Target: a DUF3877 family protein from Butyricicoccus. MNYEALTQNLIGMVKESQIKLGYTKTPIHLYFPAQAICHLLDTQASPAQLEQILADFSQSVRDVLGTLTISVKDEMFCITVPEKGVEYVHDNVETSGFLEEFIACMSKPERTIEDITAVFRKYSDQVVVQTPNSNTDEFDYLIYFADGKPDAYRYCIHDEMGQLIYHRFTQKEFETFGF

Starting binder, a nanobody: EVQLVESGGGLVQAGDSLRLSCTASGRLSSDRADAWFRQAPGKEREFVSVIFSEYGFTDYADSVRGRFSISADSAKNTVYLQMNSLKPEDTAVYYCAVMNLYGGSFSISHKDDFHWGQGTQVTVSS

Co-folded model of the target and the binder:
């Protein structure tokens, strides 16, 4: 199973949260639909099977992220990264600066898609910007770095008349969800 | 535009109960997180509770676990926070918040990731 993909996604989500909220030494709760975990691990498993898989995964990352806490109901999982893992990410995970600048841009009032795209283009000449087909009403723009540098996430942006919201997905999550 | 309207706040005594409501309208996915946050004077806005109705999953901050209960009525696009055994330290403005999930994984944040309501004041006297 692809433990590395799940590990990198957990680290990425913790770093994203630290940039948005500032760093504190408190556990971080990360929420995953069962299907998203399956896609990251490149496996097909029931929620009951995923509980055992995640217990095994937690052991594999214990020295780096600490003891993960797993809770589940039906098809939703909460993975809690403890203080050790939160501190590890803060102290050891470096960024290109792109995510900080992107989040800062997204939080400003009257932000346009052109402003956001300019942030991407500051960090790469390999930027893809797409407006999804009208049949997909889940987001208004898709932006990503074609070569995965400085990151490999797919950024889905929802624009409600000047209020921008984003969700980013790993390439595996995005390709599997049929966007 | 997503619009959120909270109601049900007020002044109560310690040990009392209150039920907050949040009615949502606009461009909402059934696959979403509905949450309550609160902000006491001079403090940061803090997470209280979340419900992922599509999955039947609920979660709570440790300070309210066992006392507060979140629920949803999908037919009315309304989320409730039942607050029992209220304490003076529960005094705050309570905000409802909504984030569309789009089928992916994410962390809950109090920044621009949510659509926010205007808030309703809850005051608990000793």

Every structure and every effect on binding described here is a model's computed prediction, plausible but never tested in the laboratory. Residues are numbered sequentially along each chain.

### Mutant 1: Y to N at position 55

Annotation for Y to N at position 55: strongly affinity-reducing, by prediction. In the starting design, Y55 in CDR2 lay against the target's P33, E75 and M76. With N55 the model found no dependable placement, so no new contacts can be read. A likely reason is that asparagine, small and polar, cannot replace the broad aromatic surface of tyrosine. The starting design remained the best design so far.

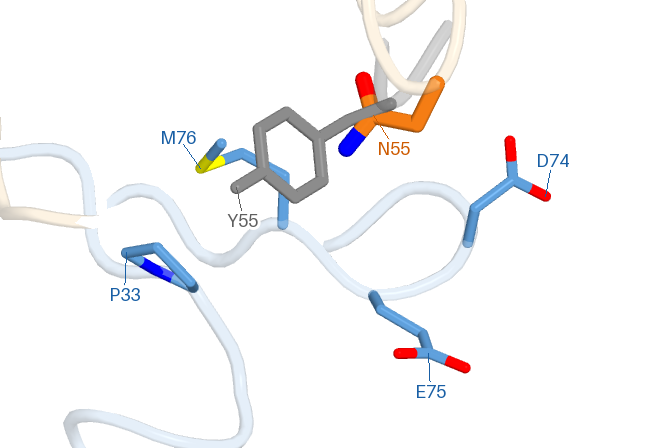
Y to N at position 55, with the old side chain in gray, the new one in orange and the target's P33, D74, E75 and M76 in blue. Only one of the repeated predictions is pictured each time, with dashes for its possible hydrogen bonds; the text counts only contacts that most of the models share.

### Mutant 2: Y to G at position 55, G to F at position 103

Per the model, this pair of replacements probably impairs recognition of the target. G55 kept only marginal contact with the target's D74, and nearby F57 lost V72 and C78. In CDR3, F103 gained E138, F169, F177 and F179, where G103 had made only slight contact. Those gains apparently did not compensate for what was lost in CDR2, though the pair cannot be split into separate effects. The starting design stayed in place.

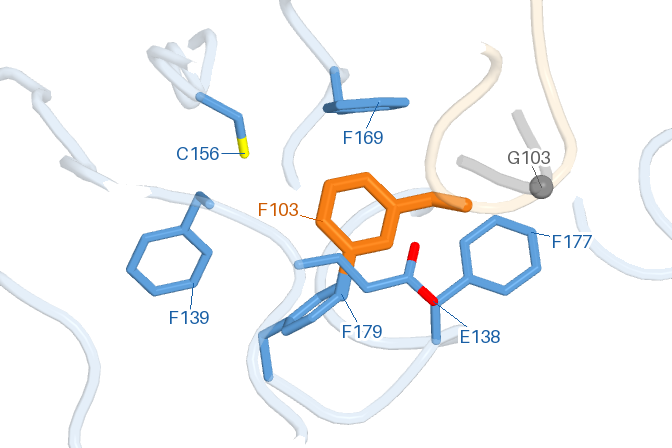
G to F at position 103, with the target's E138, F139, C156, F169, F177 and F179.

### Mutant 3: S to Y at position 109

Tagged S to Y at position 109; the binder was predicted to bind the target about as before. S109, in CDR3, only grazed the target's L21. Y109 settled against H29 instead, and the binder's H110 gained hydrogen bonds to S17 and K20. These extra contacts brought no predicted benefit, and the contacts do not show why. The replacement was not carried forward.

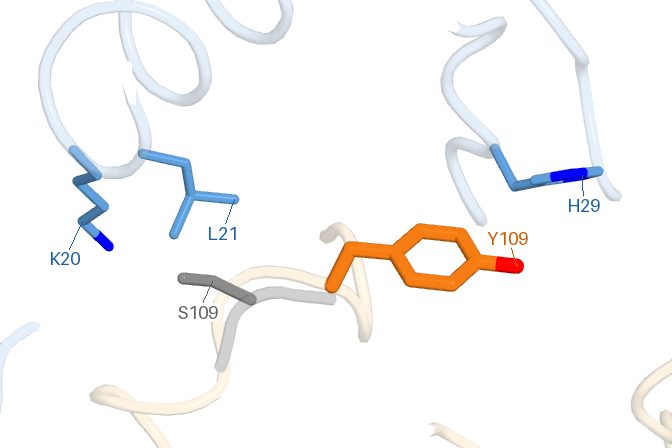
S to Y at position 109, with the target's K20, L21 and H29.

### Mutant 4: Y to G at position 55, S to D at position 109

Tried Y to G at position 55 with S to D at position 109; binding to the target dropped, per the model. G55 again gave up P33, E75 and M76, and F57 lost C78. D109 touched L21 as lightly as S109 had. The loss of the tyrosine side chain is the more visible change, so it may account for much of the drop, but this mutant alone does not prove it. The starting design was still the best design so far.

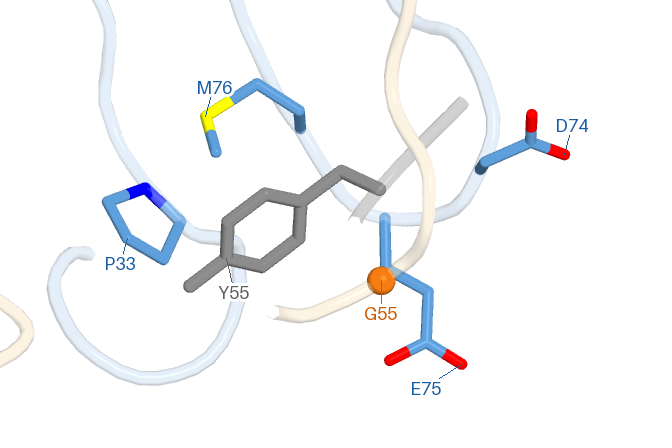
Y to G at position 55, with the target's P33, D74, E75 and M76.

### Mutant 5: Y to M at position 55, F to L at position 57

With Y to M at position 55 and F to L at position 57 applied together, binding was predicted to go down sharply. The starting F57, also in CDR2, covered the target's Y31, V72, K73, M76 and C78, beside Y55 on its own patch. Neither new side chain received a reliable placement. Both replacements remove an aromatic ring, which may be the problem, but their shares cannot be separated. Neither was kept.

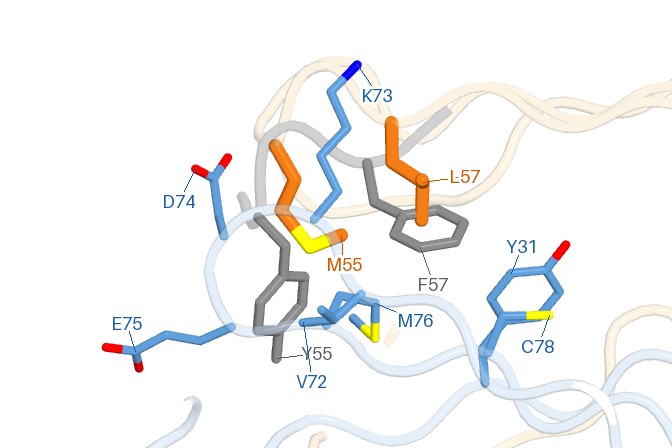
F to L at position 57 and Y to M at position 55, with the target's Y31, V72, K73, D74, E75, M76 and C78.

### Mutant 6: K to E at position 111

Annotation for K to E at position 111: affinity-neutral, by prediction. K111 in CDR3 made only slight contact with the target's K20 and L21, and E111 made no steady contact at all. Even a reversal of charge may matter little where the original side chain contributes so little. The starting design was retained.

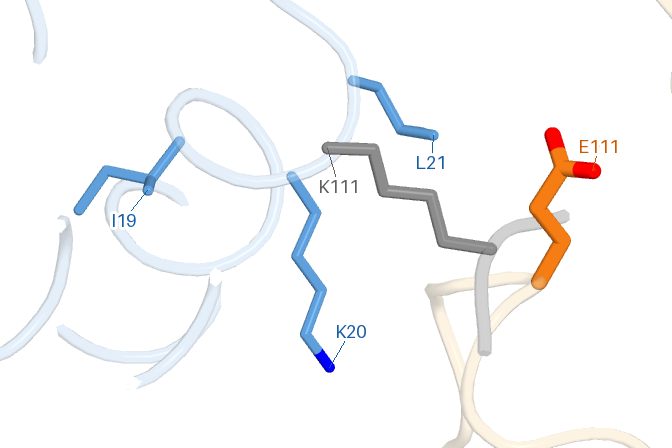
K to E at position 111, with the target's I19, K20 and L21.

### Mutant 7: F to L at position 52

Per the model, F to L at position 52 probably impairs recognition of the target. F52 in CDR2 rested on the target's Y31 and M76. L52 held M76 but lost Y31, and neighboring F57 let go of C78. Leucine is hydrophobic too, but it is smaller and has no ring, so it probably covers this patch less fully. The starting design stayed ahead.

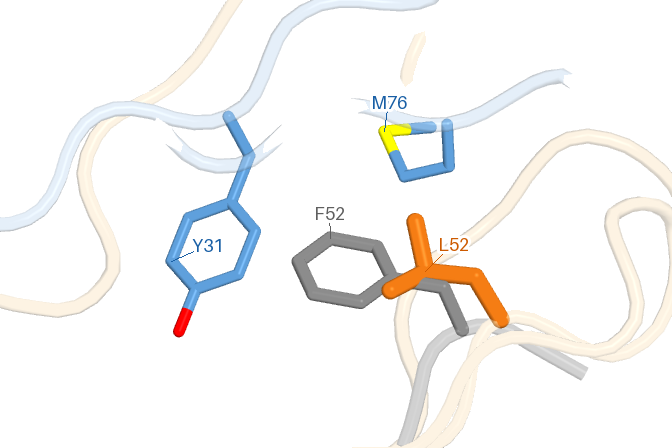
F to L at position 52, with the target's Y31 and M76.

### Mutant 8: Y to F at position 102

Tagged Y to F at position 102; the binder was predicted to bind the target about as readily as before. Y102 in CDR3 hydrogen-bonded to the backbone of the target's E138 and to H158, while its ring lay against E138 and F169. F102 lost both hydrogen bonds but added contact with F139 and F177. Greater hydrophobic contact may have offset the lost polar ones. The starting design was kept.

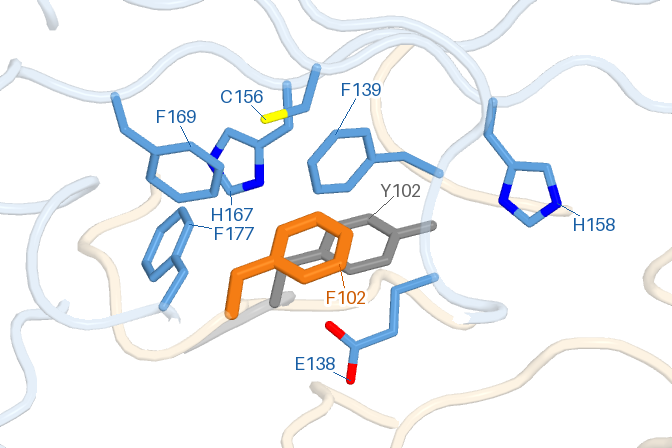
Y to F at position 102, with the target's E138, F139, C156, H158, H167, F169 and F177.

### Mutant 9: D to H at position 112

Tried D to H at position 112; binding to the target held steady, per the model. D112 in CDR3 brushed the target's I165. H112 reached K20 and Y166 and formed a hydrogen bond to S107, yet no gain was predicted. The contacts leave that unexplained. D112 therefore stayed in the best design so far.

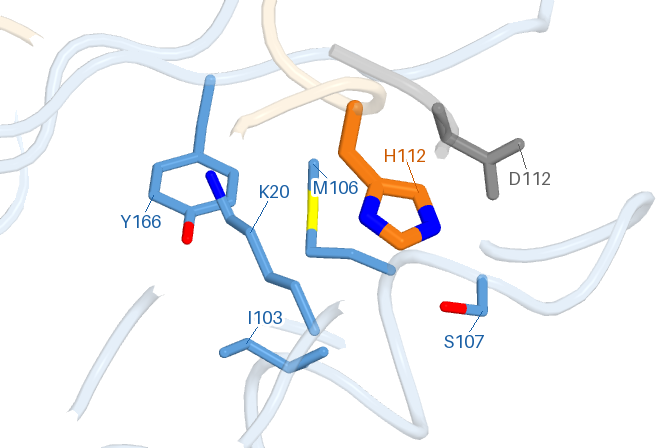
D to H at position 112, with the target's K20, I103, M106, S107 and Y166.

### Mutant 10: G to I at position 103

With G to I at position 103 applied, binding was predicted to stay flat. G103 in CDR3 lightly touched the target's P33 and F177. I103 moved onto Q35, and the binder's F106 picked up M76. One possible reason for the flat result is that a hydrophobic side chain gains little from a polar partner such as Q35. G103 was retained.

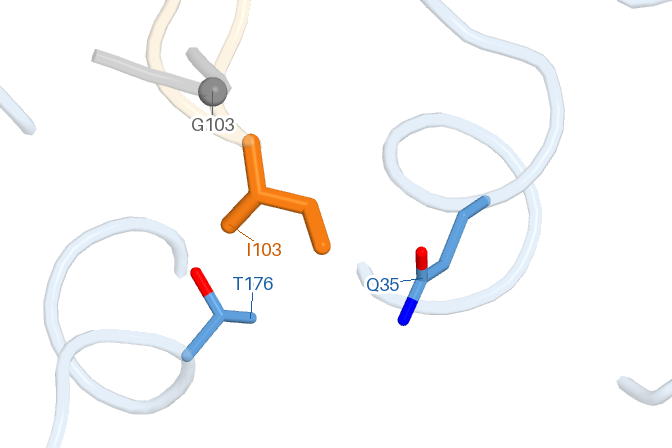
G to I at position 103, with the target's Q35 and T176.

### Mutant 11: D to K at position 59

Annotation for D to K at position 59: strongly affinity-reducing, by prediction. D59 in CDR2 hydrogen-bonded to the target's Y31. K59 had no trustworthy placement, so its contacts cannot be described. Lysine is longer and carries the opposite charge, which probably suits this spot poorly. The starting design was still the one to build on.

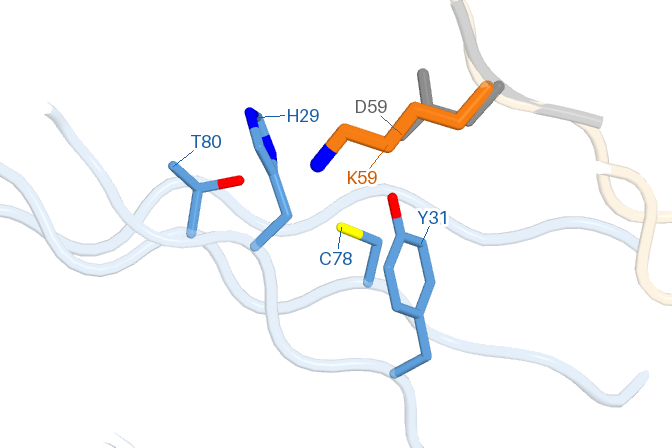
D to K at position 59, the mutant laid onto the earlier design's pose, with the target's H29, Y31, C78 and T80.

### Mutant 12: D to F at position 113

Per the model, D to F at position 113 probably enhances recognition of the target by a wide margin. D113 in CDR3 had formed a salt bridge with the target's K20, whereas F113 only skimmed I165. The neighboring D112 took over the salt bridge, D59 gained a hydrogen bond to H29, and S109 settled on L21. R27 lost its salt bridge with D140, and H115 lost I165. Keeping a negative partner for K20 may have helped, but the contacts do not fully explain so large a gain. This mutant became the best design so far.

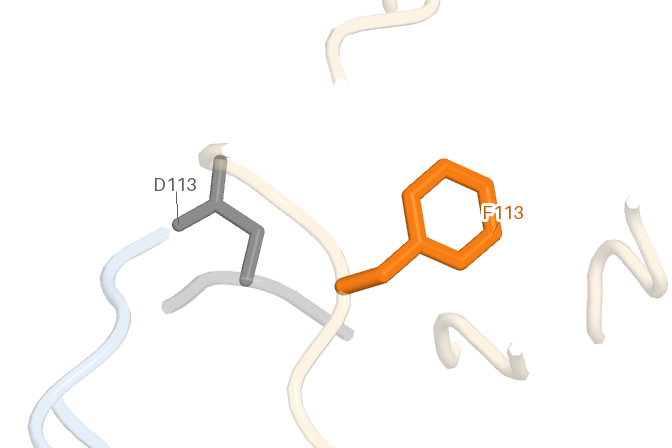
D to F at position 113, the old binder laid onto the new pose, with no target residue close enough to be drawn.

### Mutant 13: S to D at position 109

Tagged S to D at position 109; the binder was predicted to bind the target about as before. Both S109 and D109 lay against the target's L21. Around them, D112 gained contact with H167 and N100 a hydrogen bond to E138, while F114 lost E160. The unchanged contact with L21 fits a neutral result. The design with F113 and S109 carried on.

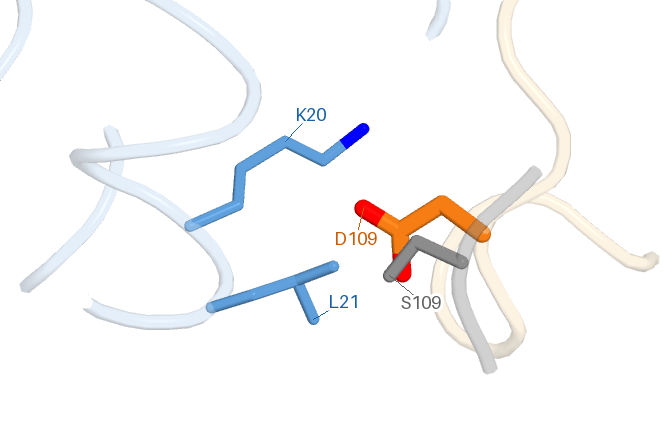
S to D at position 109, with the target's K20 and L21.

### Mutant 14: F to M at position 52

Tried F to M at position 52; binding to the target rose, per the model. M52 kept both of F52's partners, the target's Y31 and M76. In CDR3, Y102 gained H167 as M99 gave it up. Methionine's long, hydrophobic side chain probably lets it hold this patch, though the contacts do not show why it should do better than phenylalanine. The design with M52 and F113 became the best design so far.

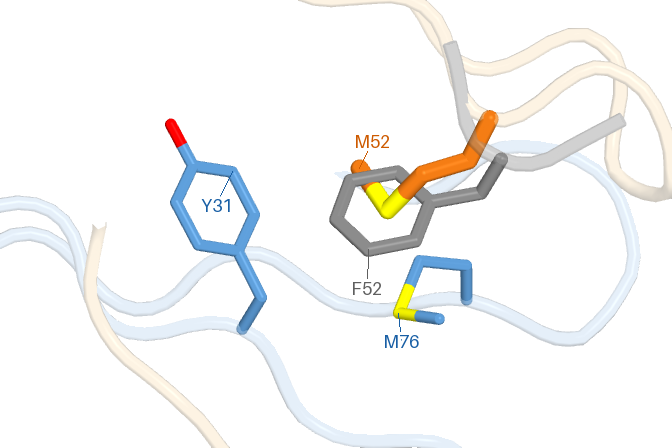
F to M at position 52, with the target's Y31 and M76.

### Mutant 15: M to F at position 52, F to Y at position 106

With M to F at position 52 and F to Y at position 106 applied together, binding was predicted to go up. F52 returned to the same two partners, Y31 and M76. In CDR3, Y106 kept its backbone pairing with the target's Y31, but its side chain moved from Y31 to H167 and F169. S105 gained hydrogen bonds to N9 and E173. An aromatic side chain probably suits the ring-bearing H167 and F169, though the gain belongs to the pair. This mutant became the best design so far.

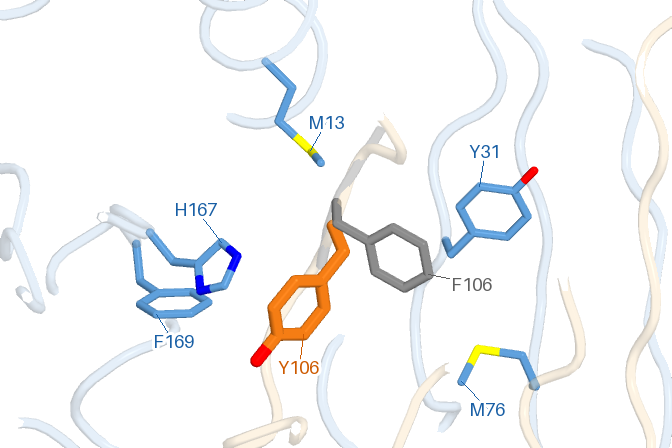
F to Y at position 106, with the target's M13, Y31, M76, H167 and F169.

### Mutant 16: Y to F at position 106, K to L at position 111

Annotation for Y to F at position 106 with K to L at position 111: affinity-reducing, by prediction. F106 moved back to the target's Y31, leaving H167 and F169. K111, which in this design hydrogen-bonded to the backbone of K20 and touched L21, became an L111 that met only K20. S105 also lost N9. Lost polar contact may have contributed, but the two replacements cannot be judged separately. Y106 and K111 stayed.

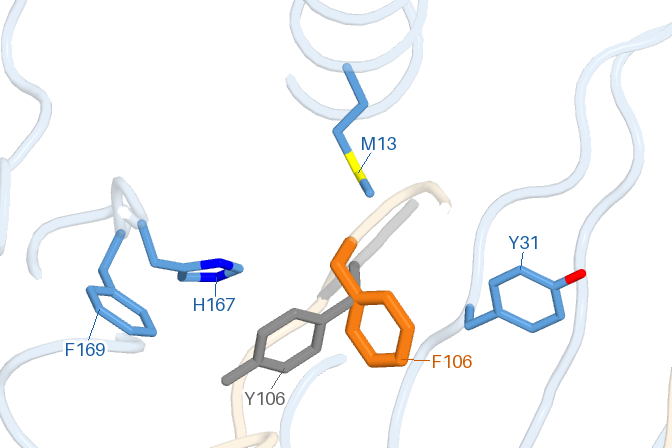
Y to F at position 106, with the target's M13, Y31, H167 and F169.

### Mutant 17: Y to F at position 55

Per the model, Y to F at position 55 probably leaves recognition of the target intact. Y55 and F55 touched the same target residues: D74, E75 and M76. The two side chains differ only by a hydroxyl, which seems to matter little here, while the ring is preserved. Y55 was kept.

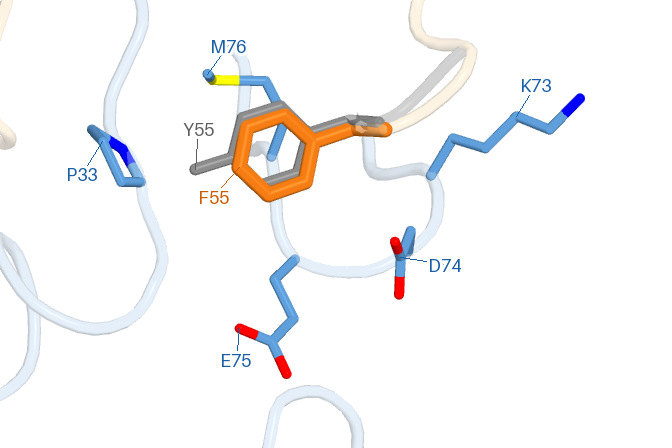
Y to F at position 55, with the target's P33, K73, D74, E75 and M76.

### Mutant 18: H to Y at position 115

Tagged H to Y at position 115; the binder was predicted to bind the target about as before. H115, near the end of CDR3, only grazed the target's E160, and Y115 made fuller contact with it. That single added contact was probably too minor to matter. H115 was kept.

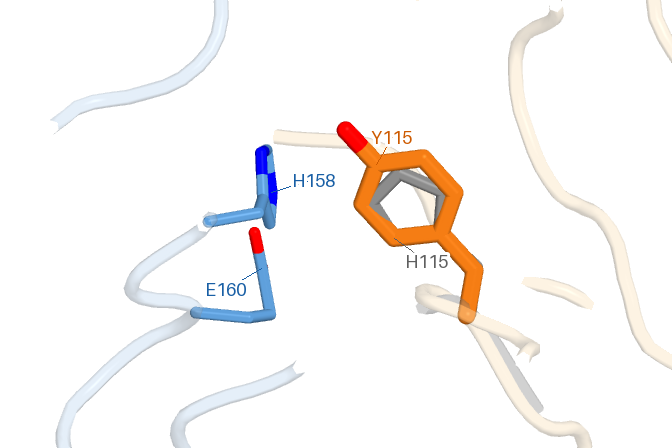
H to Y at position 115, with the target's H158 and E160.

### The overall best

The best design overall was the one from mutant 15, predicted to bind far better than the starting design. It differs from the start at two positions, F113 and Y106, with F52 restored.

Final binder: EVQLVESGGGLVQAGDSLRLSCTASGRLSSDRADAWFRQAPGKEREFVSVIFSEYGFTDYADSVRGRFSISADSAKNTVYLQMNSLKPEDTAVYYCAVMNLYGGSYSISHKDFFHWGQGTQVTVSS

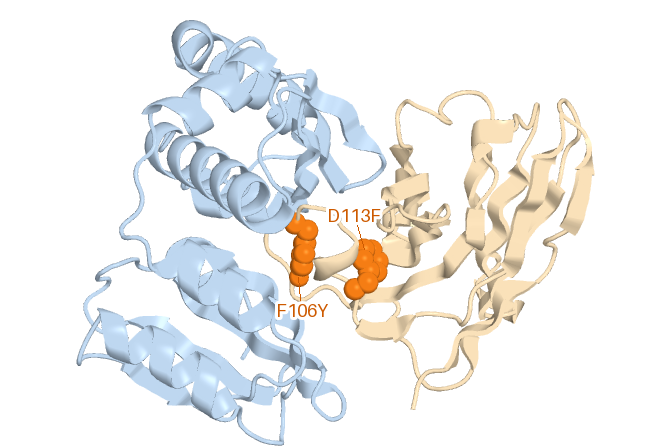
The whole final complex, with the target in pale blue, the binder in pale orange and the side chains that differ from the start as orange spheres.

### What this target wants from a binder

The predictions favor a hydrophobic CDR2 surface against the target's Y31 and M76. Position 55 favors an aromatic ring: phenylalanine matched tyrosine, asparagine did badly, and glycine appeared only in weaker pairs. Position 52 accepts phenylalanine or methionine, but not the shorter leucine. F57 covers much of the same patch and is best kept, although its only replacement was tested alongside another. D59 should not become lysine.

In CDR3, phenylalanine is strongly favored over aspartate at 113, with D112 left to pair with the target's K20. Tyrosine at 106, facing H167 and F169, looks favorable, though it was only ever tested in pairs. Position 102 tolerates tyrosine or phenylalanine. Positions 103, 109 and 115 appear forgiving, since their single replacements changed little. K111 tolerated glutamate in the starting design, but it gained contacts later, so that freedom may not persist. Above all, the predictions advise against giving up the aromatic surface in CDR2, and against counting new contacts as proof of better binding.